A binder for this site on the heavy-metal-associated domain-containing protein from Halobacteriovorax faces a mixed chemical problem: a mostly helical surface where glycines and nonpolar side chains lie beside positively charged lysines. The binder here is a nanobody, and residues are numbered sequentially along each chain, not by an antibody scheme. All structures and outcomes below are computed predictions, plausible but untested by experiment.

Target sequence: MKKIILLLTFLISVSIQADNTVTKDYYVKGMTCGGCILGVKVALKKAEGVQFLDQNVSVGIARIKFNEKQYNGEETDCNASRAIEKYTEYKVFLDKAHKKLACNQL

Starting nanobody: QVQLQESGGGLVQAGGSLRLSCAASGSISNIEEMGWYRQAPGKQREFVAISKQGLFFSAGSVKGRFTISRDNAKNTVYLQMNSLEPEDTAVYYCNVEDRGRSYWGQGTQVTVSA

At the start, the binder's CDR2 covers the target from Gly34 to Val42, while its framework reaches target Lys46, Glu48 and Tyr87. Each mutant is built on and compared with the reference, the best design so far.

With valine in place of Ile50 in CDR2, the complex shows improved predicted binding. Valine rests against target Leu38 and Val42 as isoleucine does, and salt bridges appear from binder Glu33 to target Lys45 and binder Glu97 to target Lys46. The smaller side chain may let the surfaces settle closer. This mutant becomes the reference.

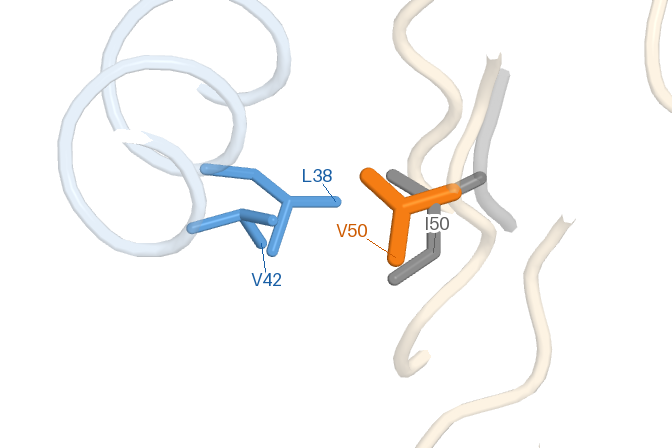
Valine in place of Ile50, with the old side chain gray, the new one orange, and target Leu38 and Val42 blue. The close-ups each come from a single predicted structure, whose polar contacts are dashed; a bond that most other predictions lack is treated as absent in the text.

Tryptophan in place of Glu33 in CDR1, with serine in place of Arg99 and aspartate in place of Ser102 in CDR3, gives a large gain in predicted affinity. Trp33 trades a salt bridge to target Lys45 for packing against that lysine and Val42. Asp102 turns a glancing contact with target Lys46 into a salt bridge, while position 99 has no lasting contact before or after.

Binder Tyr37 now packs against and hydrogen-bonds to target Tyr87, and binder Asn95 hydrogen-bonds to target Lys46. Binder Gln44, Glu46 and Phe47 lose contact with target Glu48, Tyr87 and Val42, respectively. Nonpolar burial and better-matched charge may both contribute, and all three replacements are carried forward.

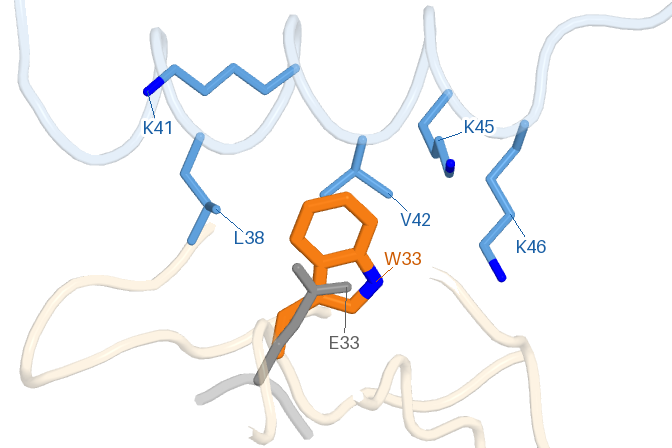
Tryptophan in place of Glu33, beside target Leu38, Val42 and Lys45.

Given glycine in place of Ser51 in CDR2 and leucine in place of Gly100 in CDR3, the mutant is expected to fall far short of the reference. The original residues only graze target Leu38 and Lys45, respectively, yet the mutant cannot be placed reliably. Altered loop flexibility is a possible cause.

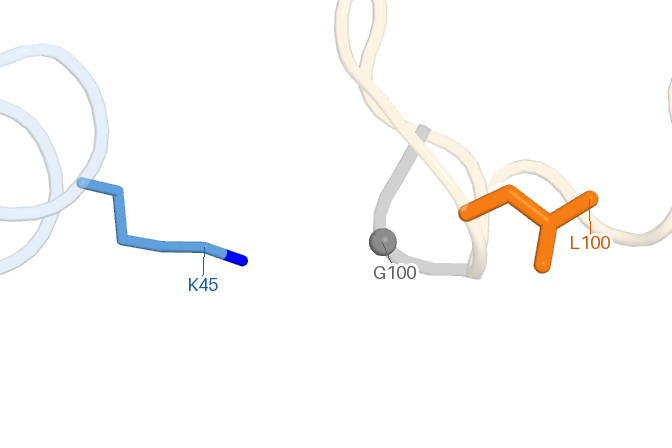
Leucine in place of Gly100, near target Lys45.

With tryptophan in place of Val50, isoleucine in place of Leu55 and glutamine in place of Glu97, modelled binding is severely impaired. In the reference, CDR2's Leu55 lies on target Gly34, and CDR3's Glu97 now pairs with target Lys45. No dependable pose emerges, perhaps through crowding at position 50 or the lost charge at 97.

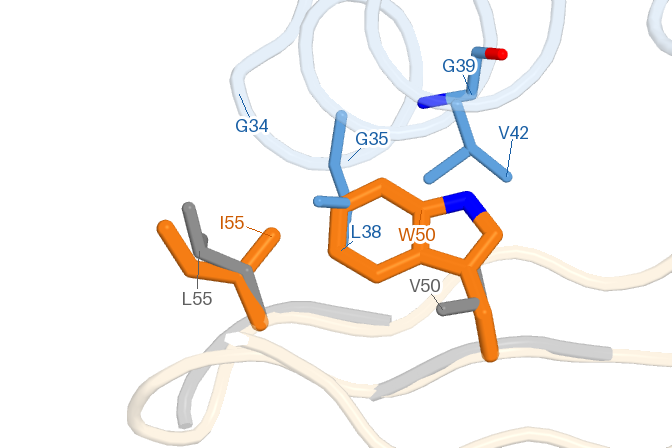
Tryptophan in place of Val50 and isoleucine in place of Leu55, overlaid on the earlier pose by target Gly34, Leu38 and Val42.

Arginine in place of Leu55 gives a large loss in predicted affinity. A nonpolar contact with target Gly34 gives way to an uncertain pose. Adding a cation to a loop that already carries Lys52 may make it too positive for this lysine-rich target.

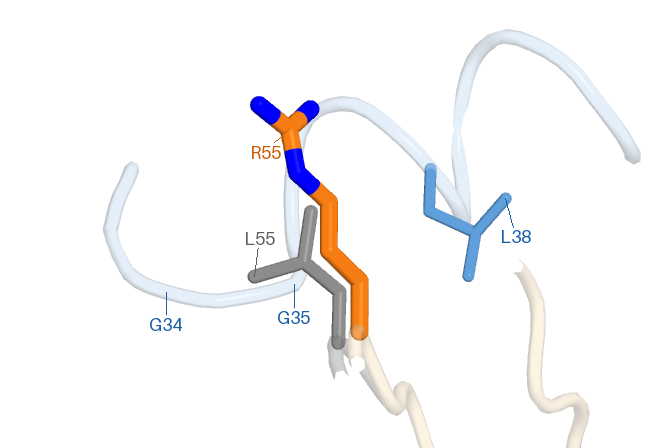
Arginine in place of Leu55, near target Gly34, Gly35 and Leu38.

Given glutamine in place of Glu97, serine in place of Gly100 and glycine in place of Asp102, binding is expected to fall far below the reference. CDR3 loses the carboxylates that pair with target Lys45 and Lys46. That plausibly explains the lack of a convincing complex, though no single replacement can be blamed.

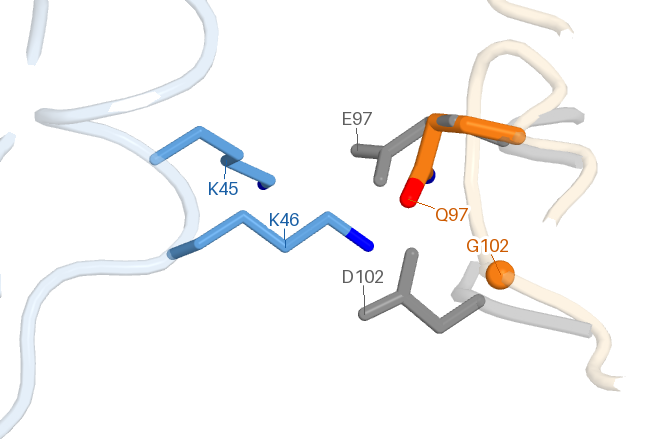
Glutamine in place of Glu97 and glycine in place of Asp102, overlaid on the earlier pose by target Lys45 and Lys46.

With arginine in place of Phe57 in CDR2, the complex shows greatly impaired predicted binding. The phenyl ring lies across target Gly35, Cys36, Gly39 and Thr88, where the glycines leave room to approach the helix backbone. A flexible cation probably suits this uncharged patch poorly, and the mutant has no trustworthy pose.

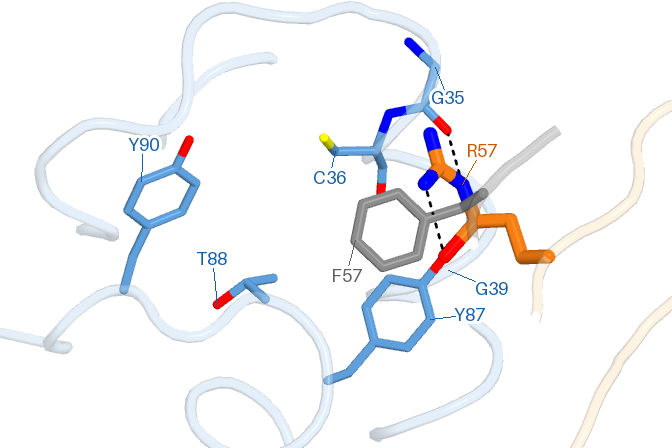
Arginine in place of Phe57, beside target Gly35, Cys36, Gly39 and Thr88.

Isoleucine in place of Val50 brings a loss in predicted affinity. Both residues touch target Leu38 and Val42, so the contacts alone do not explain it, but the preference for valine persists with Trp33 and Asp102 present.

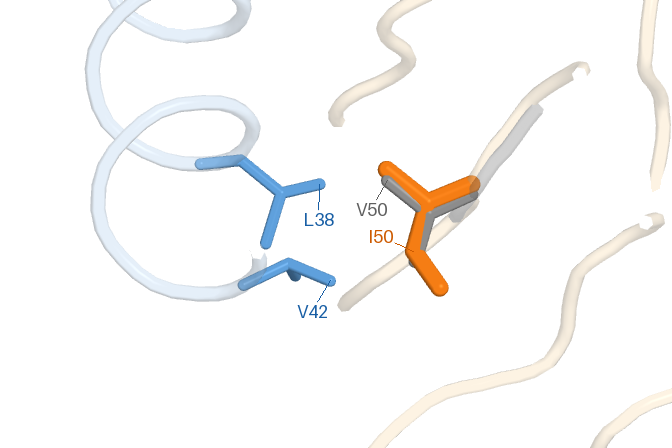
Isoleucine in place of Val50, against target Leu38 and Val42.

Given leucine in place of Phe57 and phenylalanine in place of Gly100, the mutant is expected to bind far less well than the reference. Its placement is unresolved. Leucine may fail to reproduce the ring's flat contact over target Gly35 and Gly39, or CDR3 may not tolerate bulk near target Lys45.

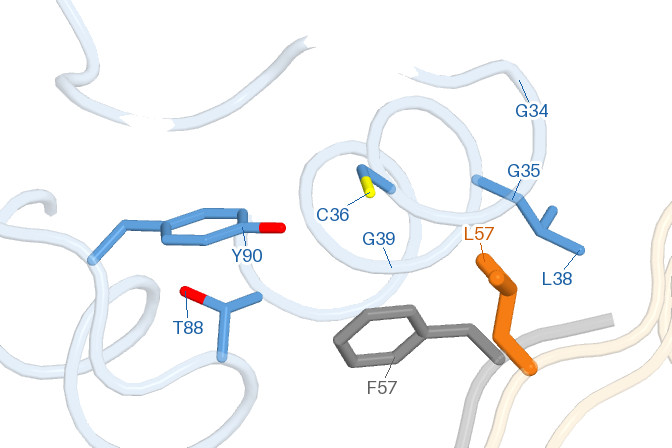
Leucine in place of Phe57, overlaid on the earlier pose by target Gly35, Cys36, Gly39 and Thr88.

With leucine in place of Trp33, valine in place of Phe57 and threonine in place of Gly100, computed binding is sharply impaired. The aromatic rings covering target Val42, Lys45 and the glycine patch are both gone, and no reliable pose remains. Smaller side chains probably cover too little, although the CDR3 replacement may also matter.

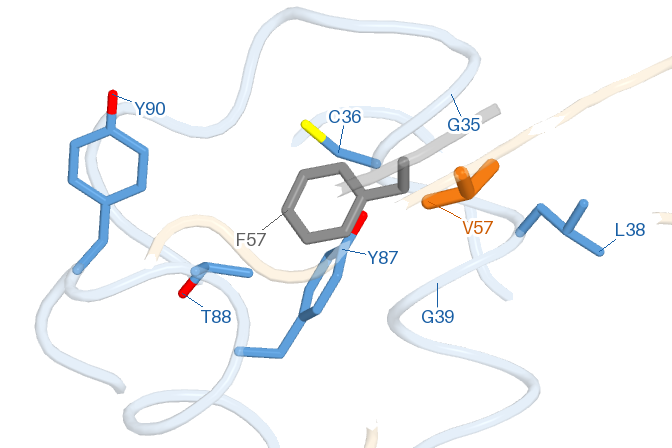
Valine in place of Phe57, near target Gly35, Cys36, Gly39 and Thr88.

Aspartate in place of Gly100 produces a large drop in predicted affinity. Glycine brushes target Lys45, but aspartate forms no persistent contact despite its complementary charge. The contacts explain little here; the loop may need a backbone shape that favors glycine.

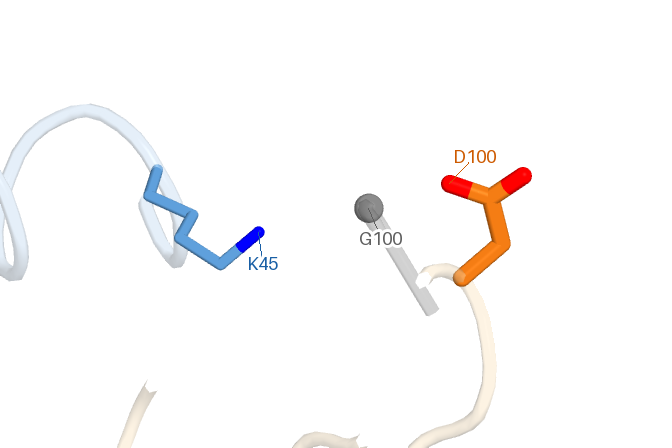
Aspartate in place of Gly100, near target Lys45.

Given glycine in place of Ser51 and arginine in place of Lys52, the mutant is expected to trail the reference by a wide margin. Both CDR2 positions keep their contact with target Leu38, but Arg52 puts its charge close to target Lys41. Repulsion, a looser loop or both could be responsible.

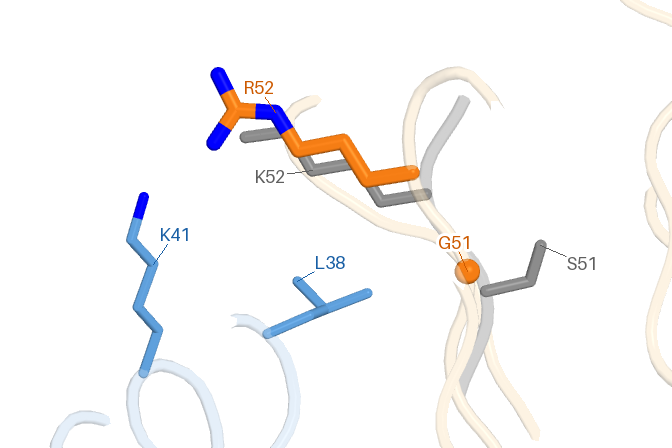
Arginine in place of Lys52 and glycine in place of Ser51, beside target Leu38 and Lys41.

With phenylalanine in place of Leu55, the complex shows impaired predicted binding. The ring sits on target Gly34 as leucine does and finds no additional partner. These contacts offer no clear reason for the decline.

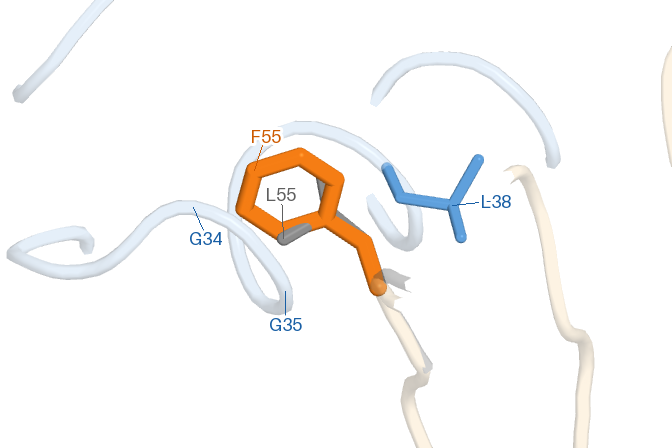
Phenylalanine in place of Leu55, near target Gly34, Gly35 and Leu38.

Alanine in place of Val50, tyrosine in place of Phe56 and aspartate in place of Gly100 give a large loss in predicted affinity. The model finds no convincing arrangement. Alanine may underfill the space at target Leu38 and Val42, while CDR2's Phe56 only skims target Gly35 and Leu38. Asp100 is already damaging alone, so the other replacements cannot be judged.

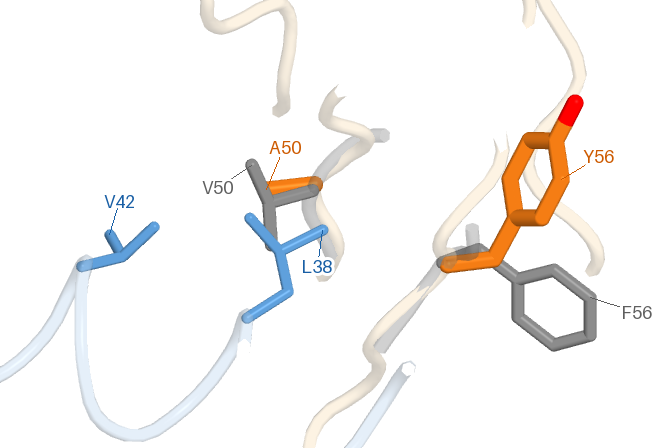
Alanine in place of Val50 and tyrosine in place of Phe56, overlaid on the earlier pose by target Leu38 and Val42.

Given glutamate in place of Trp33 and asparagine in place of Phe56, binding is expected to fall far short of the reference. Glu33 exchanges packing for a salt bridge to target Lys45, and Asn56 grazes only target Gly35. Binder Phe47 and Gly60 regain contact with target Val42 and Tyr87, respectively, but binder Tyr37 and Asn95 release target Tyr87 and Lys46. The interface appears to slip toward its starting arrangement.

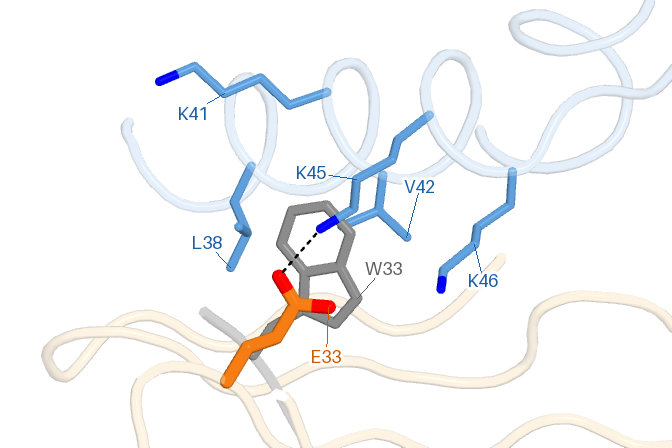
Glutamate in place of Trp33, beside target Val42, Lys45 and Lys46.

With aspartate in place of Lys52 and arginine in place of Leu55, the complex shows improved predicted binding. Asp52 still rests on target Leu38, and Arg55 spans target Gly34 and Leu38 despite lying near target Lys41. The backbone of binder Gly100 gains a hydrogen bond to target Lys45. Since Arg55 alone fares badly, Asp52 probably offsets its charge, though aspartate is untested alone. Both replacements join the reference.

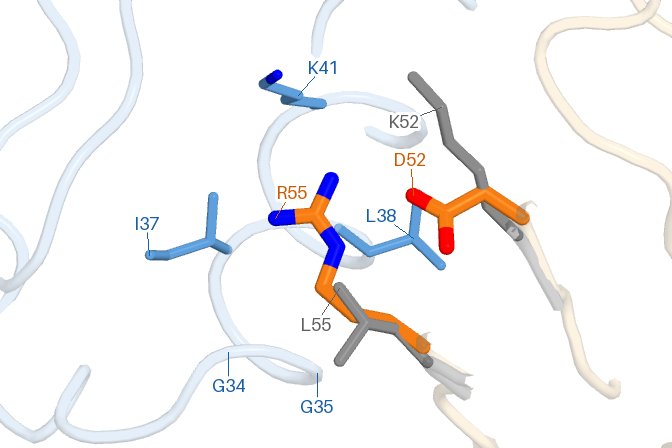
Aspartate in place of Lys52 and arginine in place of Leu55, near target Gly34, Leu38 and Lys41.

Glutamate in place of Trp33, on its own, gives a large loss in predicted affinity. Packing across target Leu38, Val42 and Lys45 shrinks to a salt bridge with that lysine. Binder Tyr37 again releases target Tyr87, and binder Glu97 stops packing against target Lys45. The indole ring seems both to cover the helix and to support neighboring contacts.

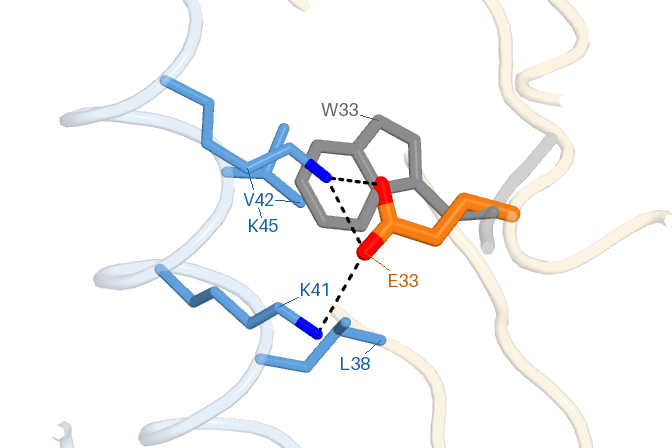
Glutamate in place of Trp33, beside target Leu38, Lys41, Val42 and Lys45.

The best design overall carries Trp33, Val50, Asp52, Arg55, Ser99 and Asp102. It is predicted to bind far better than the start, with a confidently modelled interface.

Final sequence: QVQLQESGGGLVQAGGSLRLSCAASGSISNIEWMGWYRQAPGKQREFVAVSDQGRFFSAGSVKGRFTISRDNAKNTVYLQMNSLEPEDTAVYYCNVEDSGRDYWGQGTQVTVSA

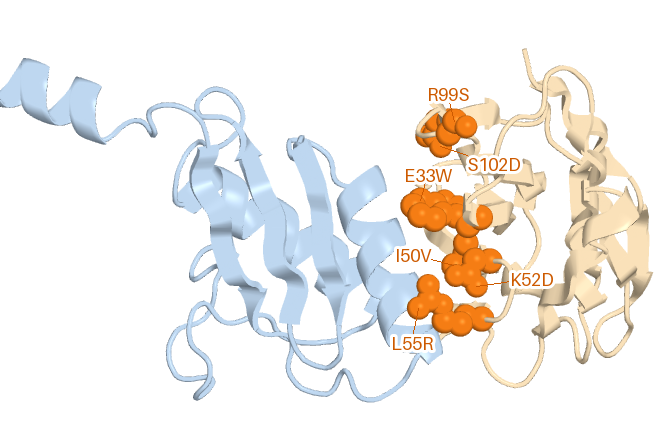
The whole final complex, with the target pale blue, the binder pale orange and side chains that differ from the start as orange spheres.

The predictions favor a nonpolar center with acidic edges. In the center, they favor binder Trp33 across target Leu38, Val42 and Lys45, a compact Val50 against target Leu38 and Val42, and a flat Phe57 over the target's glycine patch. Framework Tyr37 and Phe47 support these at target Tyr87. At the edge, binder Glu97 and Asp102 pair with target Lys45 and Lys46, aided by hydrogen bonds from binder Asn95 and the Gly100 backbone.

The predictions disfavor replacing binder Gly100, enlarging Val50, exchanging the rings at positions 33 and 57 for charged side chains, and adding uncompensated positive charge to CDR2. Arg55 is favored only alongside Asp52, so the two are best treated as a pair.